The target is the HicB-like antitoxin of a HicAB toxin-antitoxin system from Actinomycetes, possibly just one domain of it.

Target sequence: MRTYVAIAERSGDWWAISVPELPGVFTQAKTLERGEAMAREAIALMVDVPAHMVEVKLETEVPAAAHELDDLRLARRRRAEASEREAVNLVKAAQRLTSVMSVRDAGKVLGVSYQRVSQLSRTRLPAVGEKSARRRTTT

Starting minibinder: NEEILKMLDGMESFVENFPESSSGNDPEFYEAFKTVFTNMVELLMELLKRFDLDDETRERIKRFIKYLFRQLEELMERYQEEQKKEQ

All structures and binding outcomes here are computer predictions, and none was measured.

The first step made Glu42→Lys/Glu73→Asp in the binder. Glu42, on helix 2, had formed a salt bridge with target Arg34 and touched Met38, while Glu73, on helix 3, lay against target Phe26. Predicted binding worsened, so the starting design remained the running best. The variant could not be placed reliably on the target, leaving its contacts unknown. Lysine would face a like charge in Arg34, and aspartate has less reach toward Phe26, so either could have contributed.

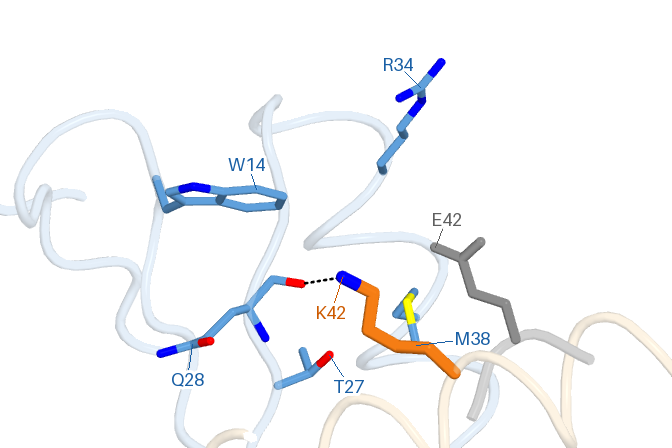
Glu42→Lys near target Arg34 and Met38, with the old side chain gray, the new one orange and target residues blue. The close-ups each come from a single predicted structure, whose polar contacts are dashed; some don't hold up in repeat predictions, and the text doesn't count them.

Next came Lys34→Tyr/Thr35→Leu on helix 2. Lys34 had rested against target Trp14 and Gln28, and Thr35 only grazed Trp14. Compared with the running best, the pair was predicted to reduce affinity, and it was dropped. Again no dependable bound structure emerged. Extra bulk beside Trp14 may have been hard to fit, though the two mutations cannot be judged separately.

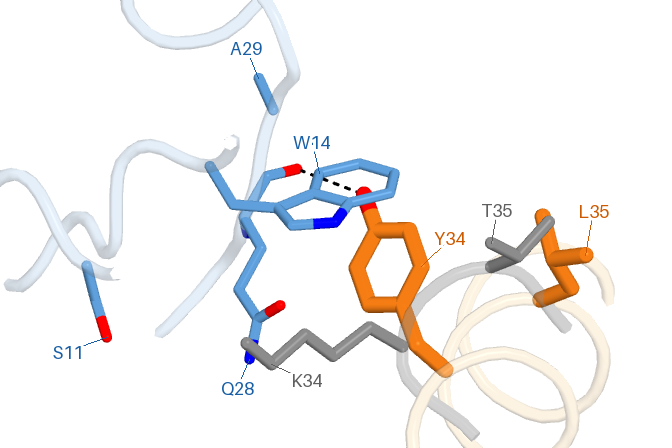
Lys34→Tyr/Thr35→Leu beside target Trp14 and Gln28.

Phe69→Met/Leu72→Met changed the hydrophobic face of helix 3. Phe69 had touched target Val25, Phe26, Thr27 and Ala42, and Leu72 had touched Phe26. In the prediction, the pair seemed to help binding, and it became the running best. Met69 lay against Val25 and Phe26, and Met72 kept the contact with Phe26. Flexible methionines may fit around that ring more comfortably than a rigid or branched side chain, but the credit belongs to the pair.

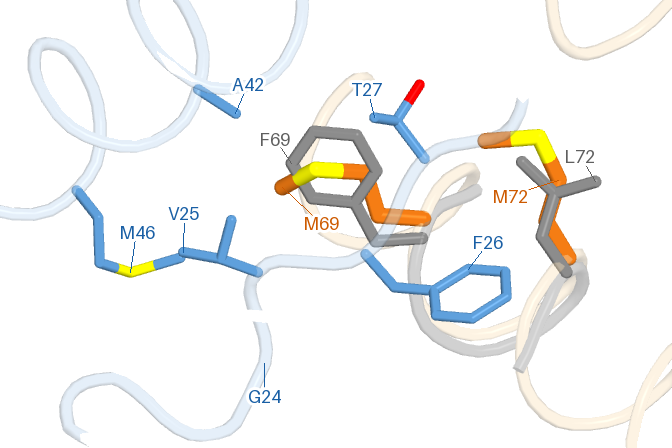
Phe69→Met/Leu72→Met around target Val25, Phe26, Thr27 and Ala42.

The following step combined Met45→Tyr/Glu73→Lys. Met45, on helix 2, had contacted Glu41 and Ala42 in the target's helix, and Glu73 still lay on target Phe26. The variant's affinity was estimated to be higher than that of the running best, and both mutations were carried forward. Tyr45 leaned on target Met38 and Glu41 and hydrogen-bonded to the backbone of Ala42, while Lys73 stayed on Phe26. Tyrosine offers both a packing surface and a polar anchor, and lysine's long carbon chain can cover an aromatic ring, so either may have helped.

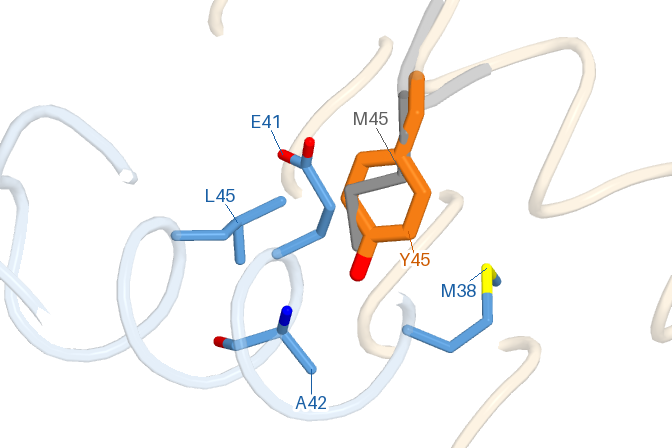
Met45→Tyr beside target Met38, Glu41 and Ala42.

Lys73→Val then put a short, branched residue where the lysine had met target Phe26. The predicted binding call was a large loss, and Lys73 stayed. Valine still touched Phe26, but binder Met69 lost target Val25 and Ala42, and Met72 lost Phe26. Valine's short reach and poor helix-forming tendency may have shifted how this stretch sat. A contact can survive at the mutated position while its neighbours give way.

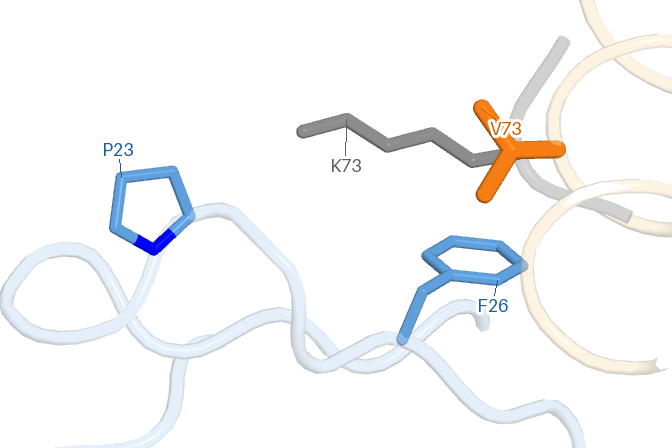
Lys73→Val near target Pro23 and Phe26.

Thr38→Gln/Met72→Tyr altered both contacting helices. Thr38 had touched target Trp14, and Met72 had touched Phe26. Once the mutations were made, the modelled interaction was severely undermined, and they were discarded. Yet Gln38 contacted Trp14 and Gln28 and hydrogen-bonded to Thr27 and the Gln28 backbone. Tyr72 spanned target Phe26, Thr27 and Gln28, with a hydrogen bond to the last. Binder Lys34 gained a backbone hydrogen bond to Gln28, while Glu31 stopped packing against Trp14. The contacts do not readily explain so large a loss, though two bigger side chains may have crowded the same strand.

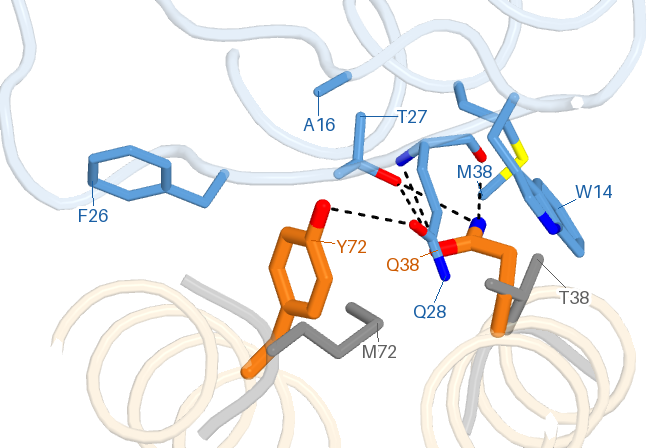
Thr38→Gln/Met72→Tyr around target Trp14, Phe26, Thr27 and Gln28.

Tyr45→Trp/Lys66→Asn followed. Tyr45 had held target Met38, Glu41 and the Ala42 backbone, and Lys66, on helix 3, had lain across target Leu45 and Met46. Predicted binding worsened sharply, and the running best stood. No trustworthy placement was found. Tryptophan is bulkier and lacks tyrosine's hydroxyl, while asparagine is too short and polar to cover a hydrophobic patch as lysine can. Either change could have unsettled the grip on the target's helix.

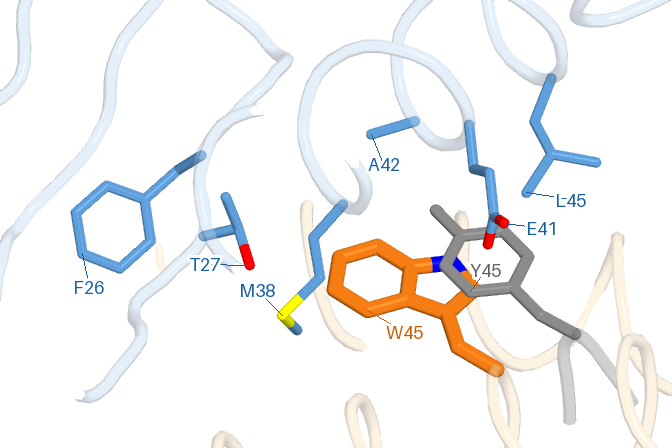
Tyr45→Trp near target Met38, Glu41, Ala42 and Leu45.

Lys34→Leu removed the charge from a residue touching target Trp14 and Gln28. Compared with the running best, it was predicted to preserve affinity, and it was not adopted. Leucine kept both partners. Elsewhere, binder Met72 gained target Gln28 and Met76 gained Ala16, while Met69 lost Ala42. The lysine's contribution therefore seemed to come from its carbon chain more than its charge.

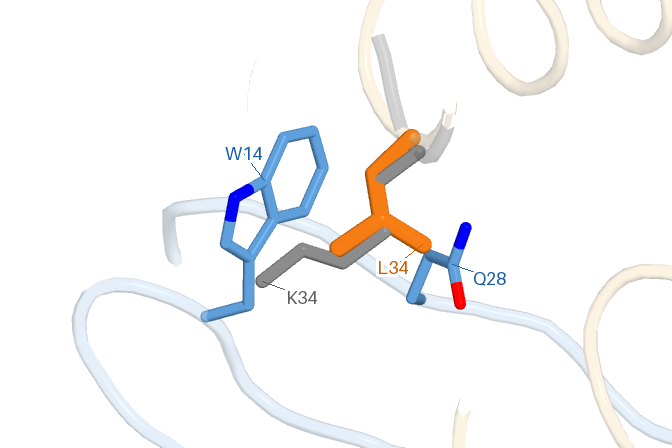
Lys34→Leu against target Trp14 and Gln28.

Lys73→Tyr offered an aromatic ring in place of the lysine lying on target Phe26. In the prediction it seemed not to matter for binding, so lysine was retained. Tyrosine contacted Phe26 too, and the surrounding contacts held. Taken with the valine result, this suggested that position 73 benefits from a side chain with reach, and that a positive charge is optional.

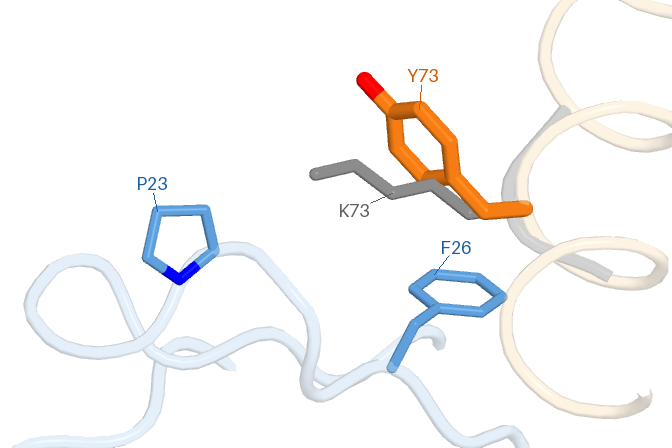
Lys73→Tyr near target Pro23 and Phe26.

Met76→Phe, farther along helix 3, replaced another residue touching target Phe26. This variant's affinity was estimated to exceed that of the running best, and it took over that role. Phe76 contacted both Phe26 and Ala16, and binder Gln80 gained a hydrogen bond to target Glu9. Alanine's tiny side chain leaves room on the target's sheet, which a flat ring probably filled better than methionine. Because the mutation came alone, the gain could be assigned to it.

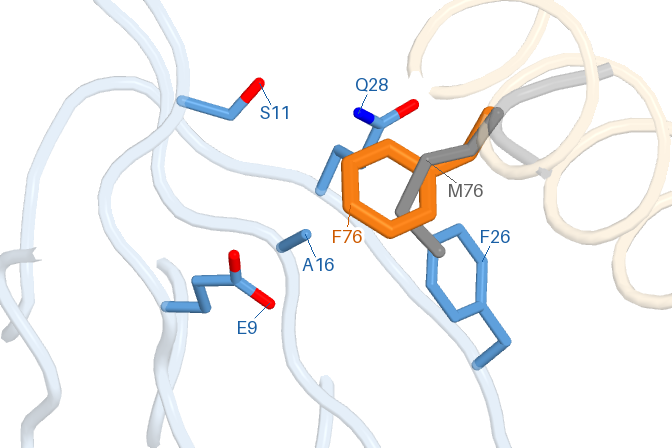
Met76→Phe near target Glu9, Ala16 and Phe26.

Phe76→His exchanged the ring lying on target Ala16 and Phe26 for a smaller, more polar one. The predicted binding call was no change, and Phe76 remained. Histidine kept both contacts, suggesting that a flat shape mattered more here than strong hydrophobicity.

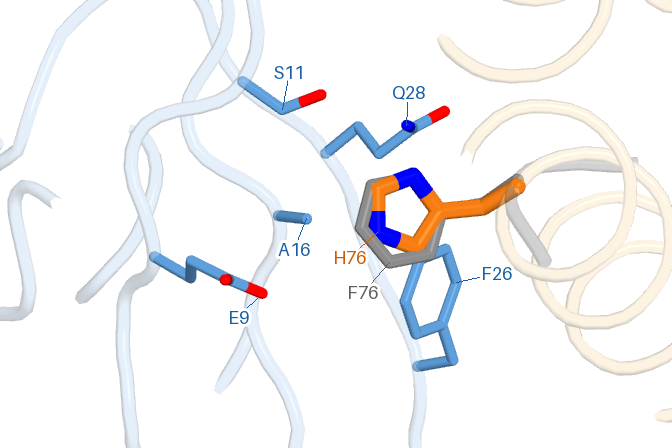
Phe76→His against target Ala16 and Phe26.

Lys34→Trp/Glu42→Lys returned to helix 2, where Lys34 touched target Trp14 and Gln28, and Glu42 paired with target Arg34 and touched Met38. With both mutations made, the modelled interaction was greatly weakened, and they were set aside. Trp34 kept its partners and added a backbone hydrogen bond to Gln28, but Lys42 retained only Met38. Binder Tyr30 lost its hydrogen bond to Gln28, Tyr45 traded target Met38 for Leu45, and Lys66 lost Leu45. The broken salt bridge is a plausible cause, as both variants carrying Lys42 were predicted to bind less well. However, so were both with an aromatic residue at 34, and neither change was tested alone.

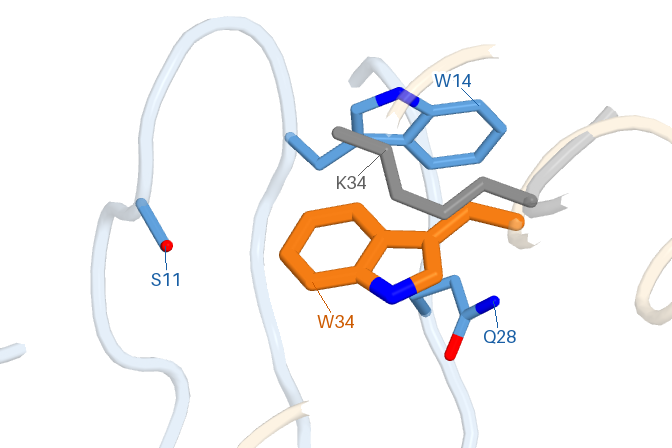
Lys34→Trp beside target Trp14 and Gln28.

Glu20→Ala/Asp55→Glu changed a loop residue and one on helix 3, neither in steady contact with the target. Predicted binding held, and the running best was unchanged. The new residues also stayed clear of the target, which likely explains the lack of effect.

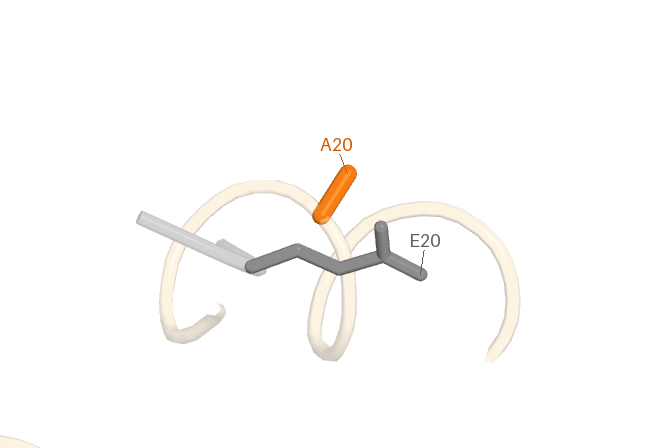
Glu20→Ala, with no target residue near enough to be drawn.

Lys34→Thr shortened the side chain resting on target Trp14 and Gln28. It was predicted to leave affinity about level with the running best and was not kept. Threonine maintained both contacts. Binder Phe76 picked up target Ser11, while Glu31 came close to the like-charged target Asp13. As with leucine, position 34 appeared able to do without length or charge.

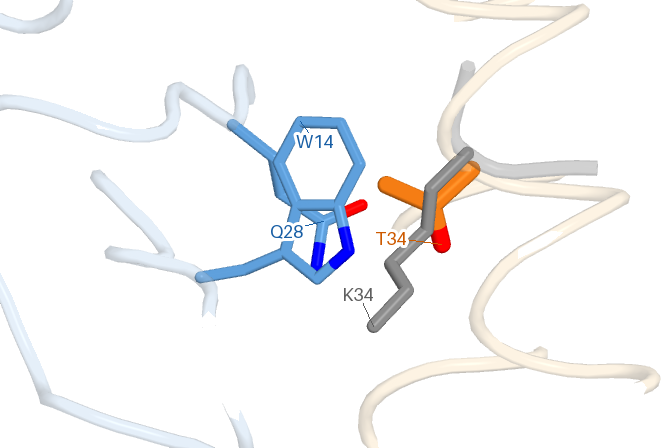
Lys34→Thr against target Trp14 and Gln28.

Lys34→Thr/Thr38→Val paired that mutation with one a helical turn away. Lys34 had touched target Trp14 and Gln28, and Thr38 by now touched Gln28. The pair seemed to make little difference to predicted binding and was not carried forward. Both new residues contacted Trp14 and Gln28. Valine is nearly threonine's shape without the hydroxyl, so that group was probably dispensable at 38.

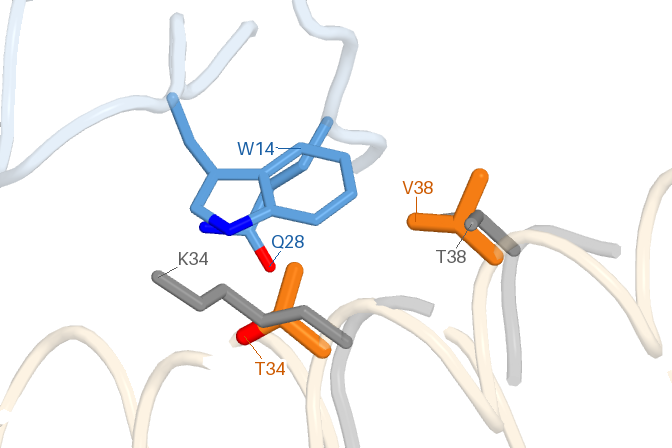
Lys34→Thr/Thr38→Val against target Trp14 and Gln28.

In Tyr30→Ser/Met69→Tyr, the old tyrosine on helix 2 had hydrogen-bonded to target Gln28, and the methionine had nestled among target Val25, Phe26 and Ala42. The variant's affinity was estimated to be far below that of the running best, and it was rejected. Ser30 made no lasting contact, while Tyr69 touched Phe26, Thr27 and Ala42 but not Val25. Binder Glu42 and Tyr45 both lost target Met38, although Thr38 gained it, Tyr45 bonded to the target Glu41 backbone and Phe76 reached Ser11. The missing Gln28 bond, a rigid ring displacing helix 2, or both could account for the loss.

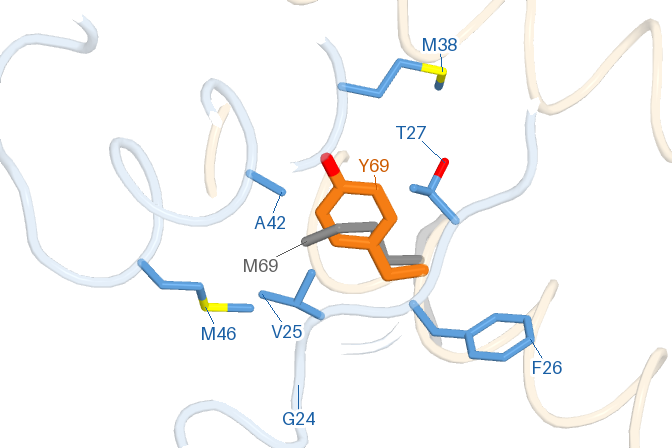
Met69→Tyr among target Val25, Phe26, Thr27 and Ala42.

Lys34→Thr/Phe76→His combined two earlier mutations, replacing the lysine on target Trp14 and Gln28 and the phenylalanine on target Ala16 and Phe26. The predicted binding call was again no change, so the running best stayed. Both positions kept their partners, and binder Glu31 once more approached target Asp13. Two individually neutral mutations showed no hidden benefit together.

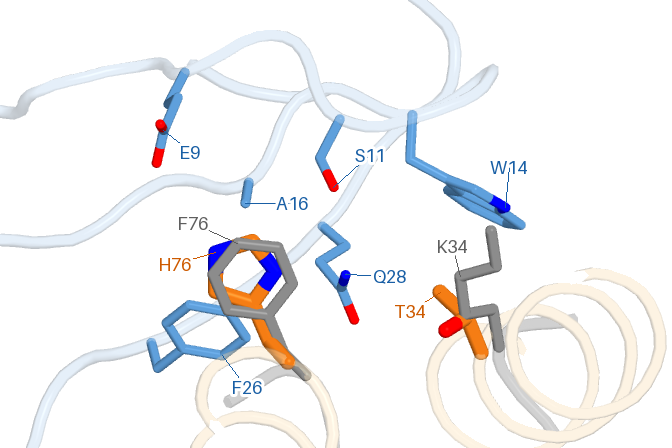
Lys34→Thr/Phe76→His near target Trp14, Gln28, Ala16 and Phe26.

The best design overall carried Met45→Tyr/Phe69→Met/Leu72→Met/Glu73→Lys/Met76→Phe. It was predicted to bind far better than the starting design, with a confidently modelled interface.

Final sequence: NEEILKMLDGMESFVENFPESSSGNDPEFYEAFKTVFTNMVELLYELLKRFDLDDETRERIKRFIKYLMRQMKELFERYQEEQKKEQ

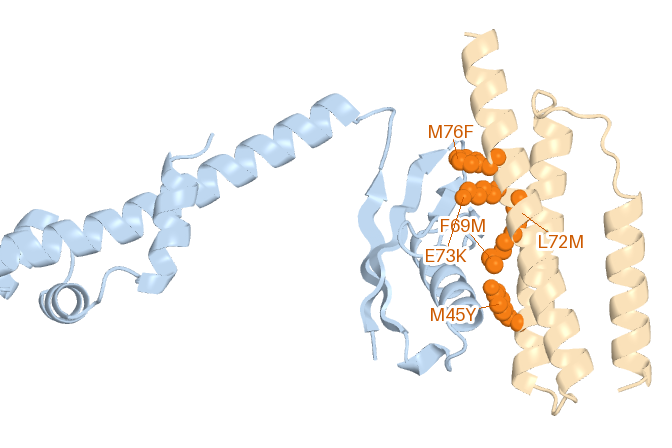
The final complex, with the target pale blue, the binder pale orange and side chains that differ from the start shown as orange spheres.

For this target, the predictions favor surrounding Phe26 with side chains from binder helix 3. That means flexible methionines at 69 and 72, a long residue such as lysine or tyrosine at 73, and a flat ring at 76 that also covers target Ala16. In the final model, Lys73 additionally bonded to the target Pro23 backbone, and Gln80 to target Glu9.

Along the target's helix, they favor binder Tyr45 against Met38, Glu41 and Ala42, with an acidic residue at 42 facing Arg34. Binder Val41 covered target Met38, while Lys62, Ile65 and Lys66 gathered around Leu45. Lys49 and Lys62 formed salt bridges with target Glu41 and Asp48, respectively. Around target Trp14 and Gln28, the predictions accept lysine, leucine or threonine at binder 34 and a compact residue at 38. These sat beside Tyr30, which bonded to Gln28, and Glu31, which engaged Trp14 and target Lys30.

The clearest thing to avoid is valine at 73. With less certainty, because they were tried only in pairs, the predictions also disfavor lysine at 42, aromatic rings at 34, larger residues at 38 and 45, tyrosine at 69 or 72, and shortening Tyr30 or Lys66.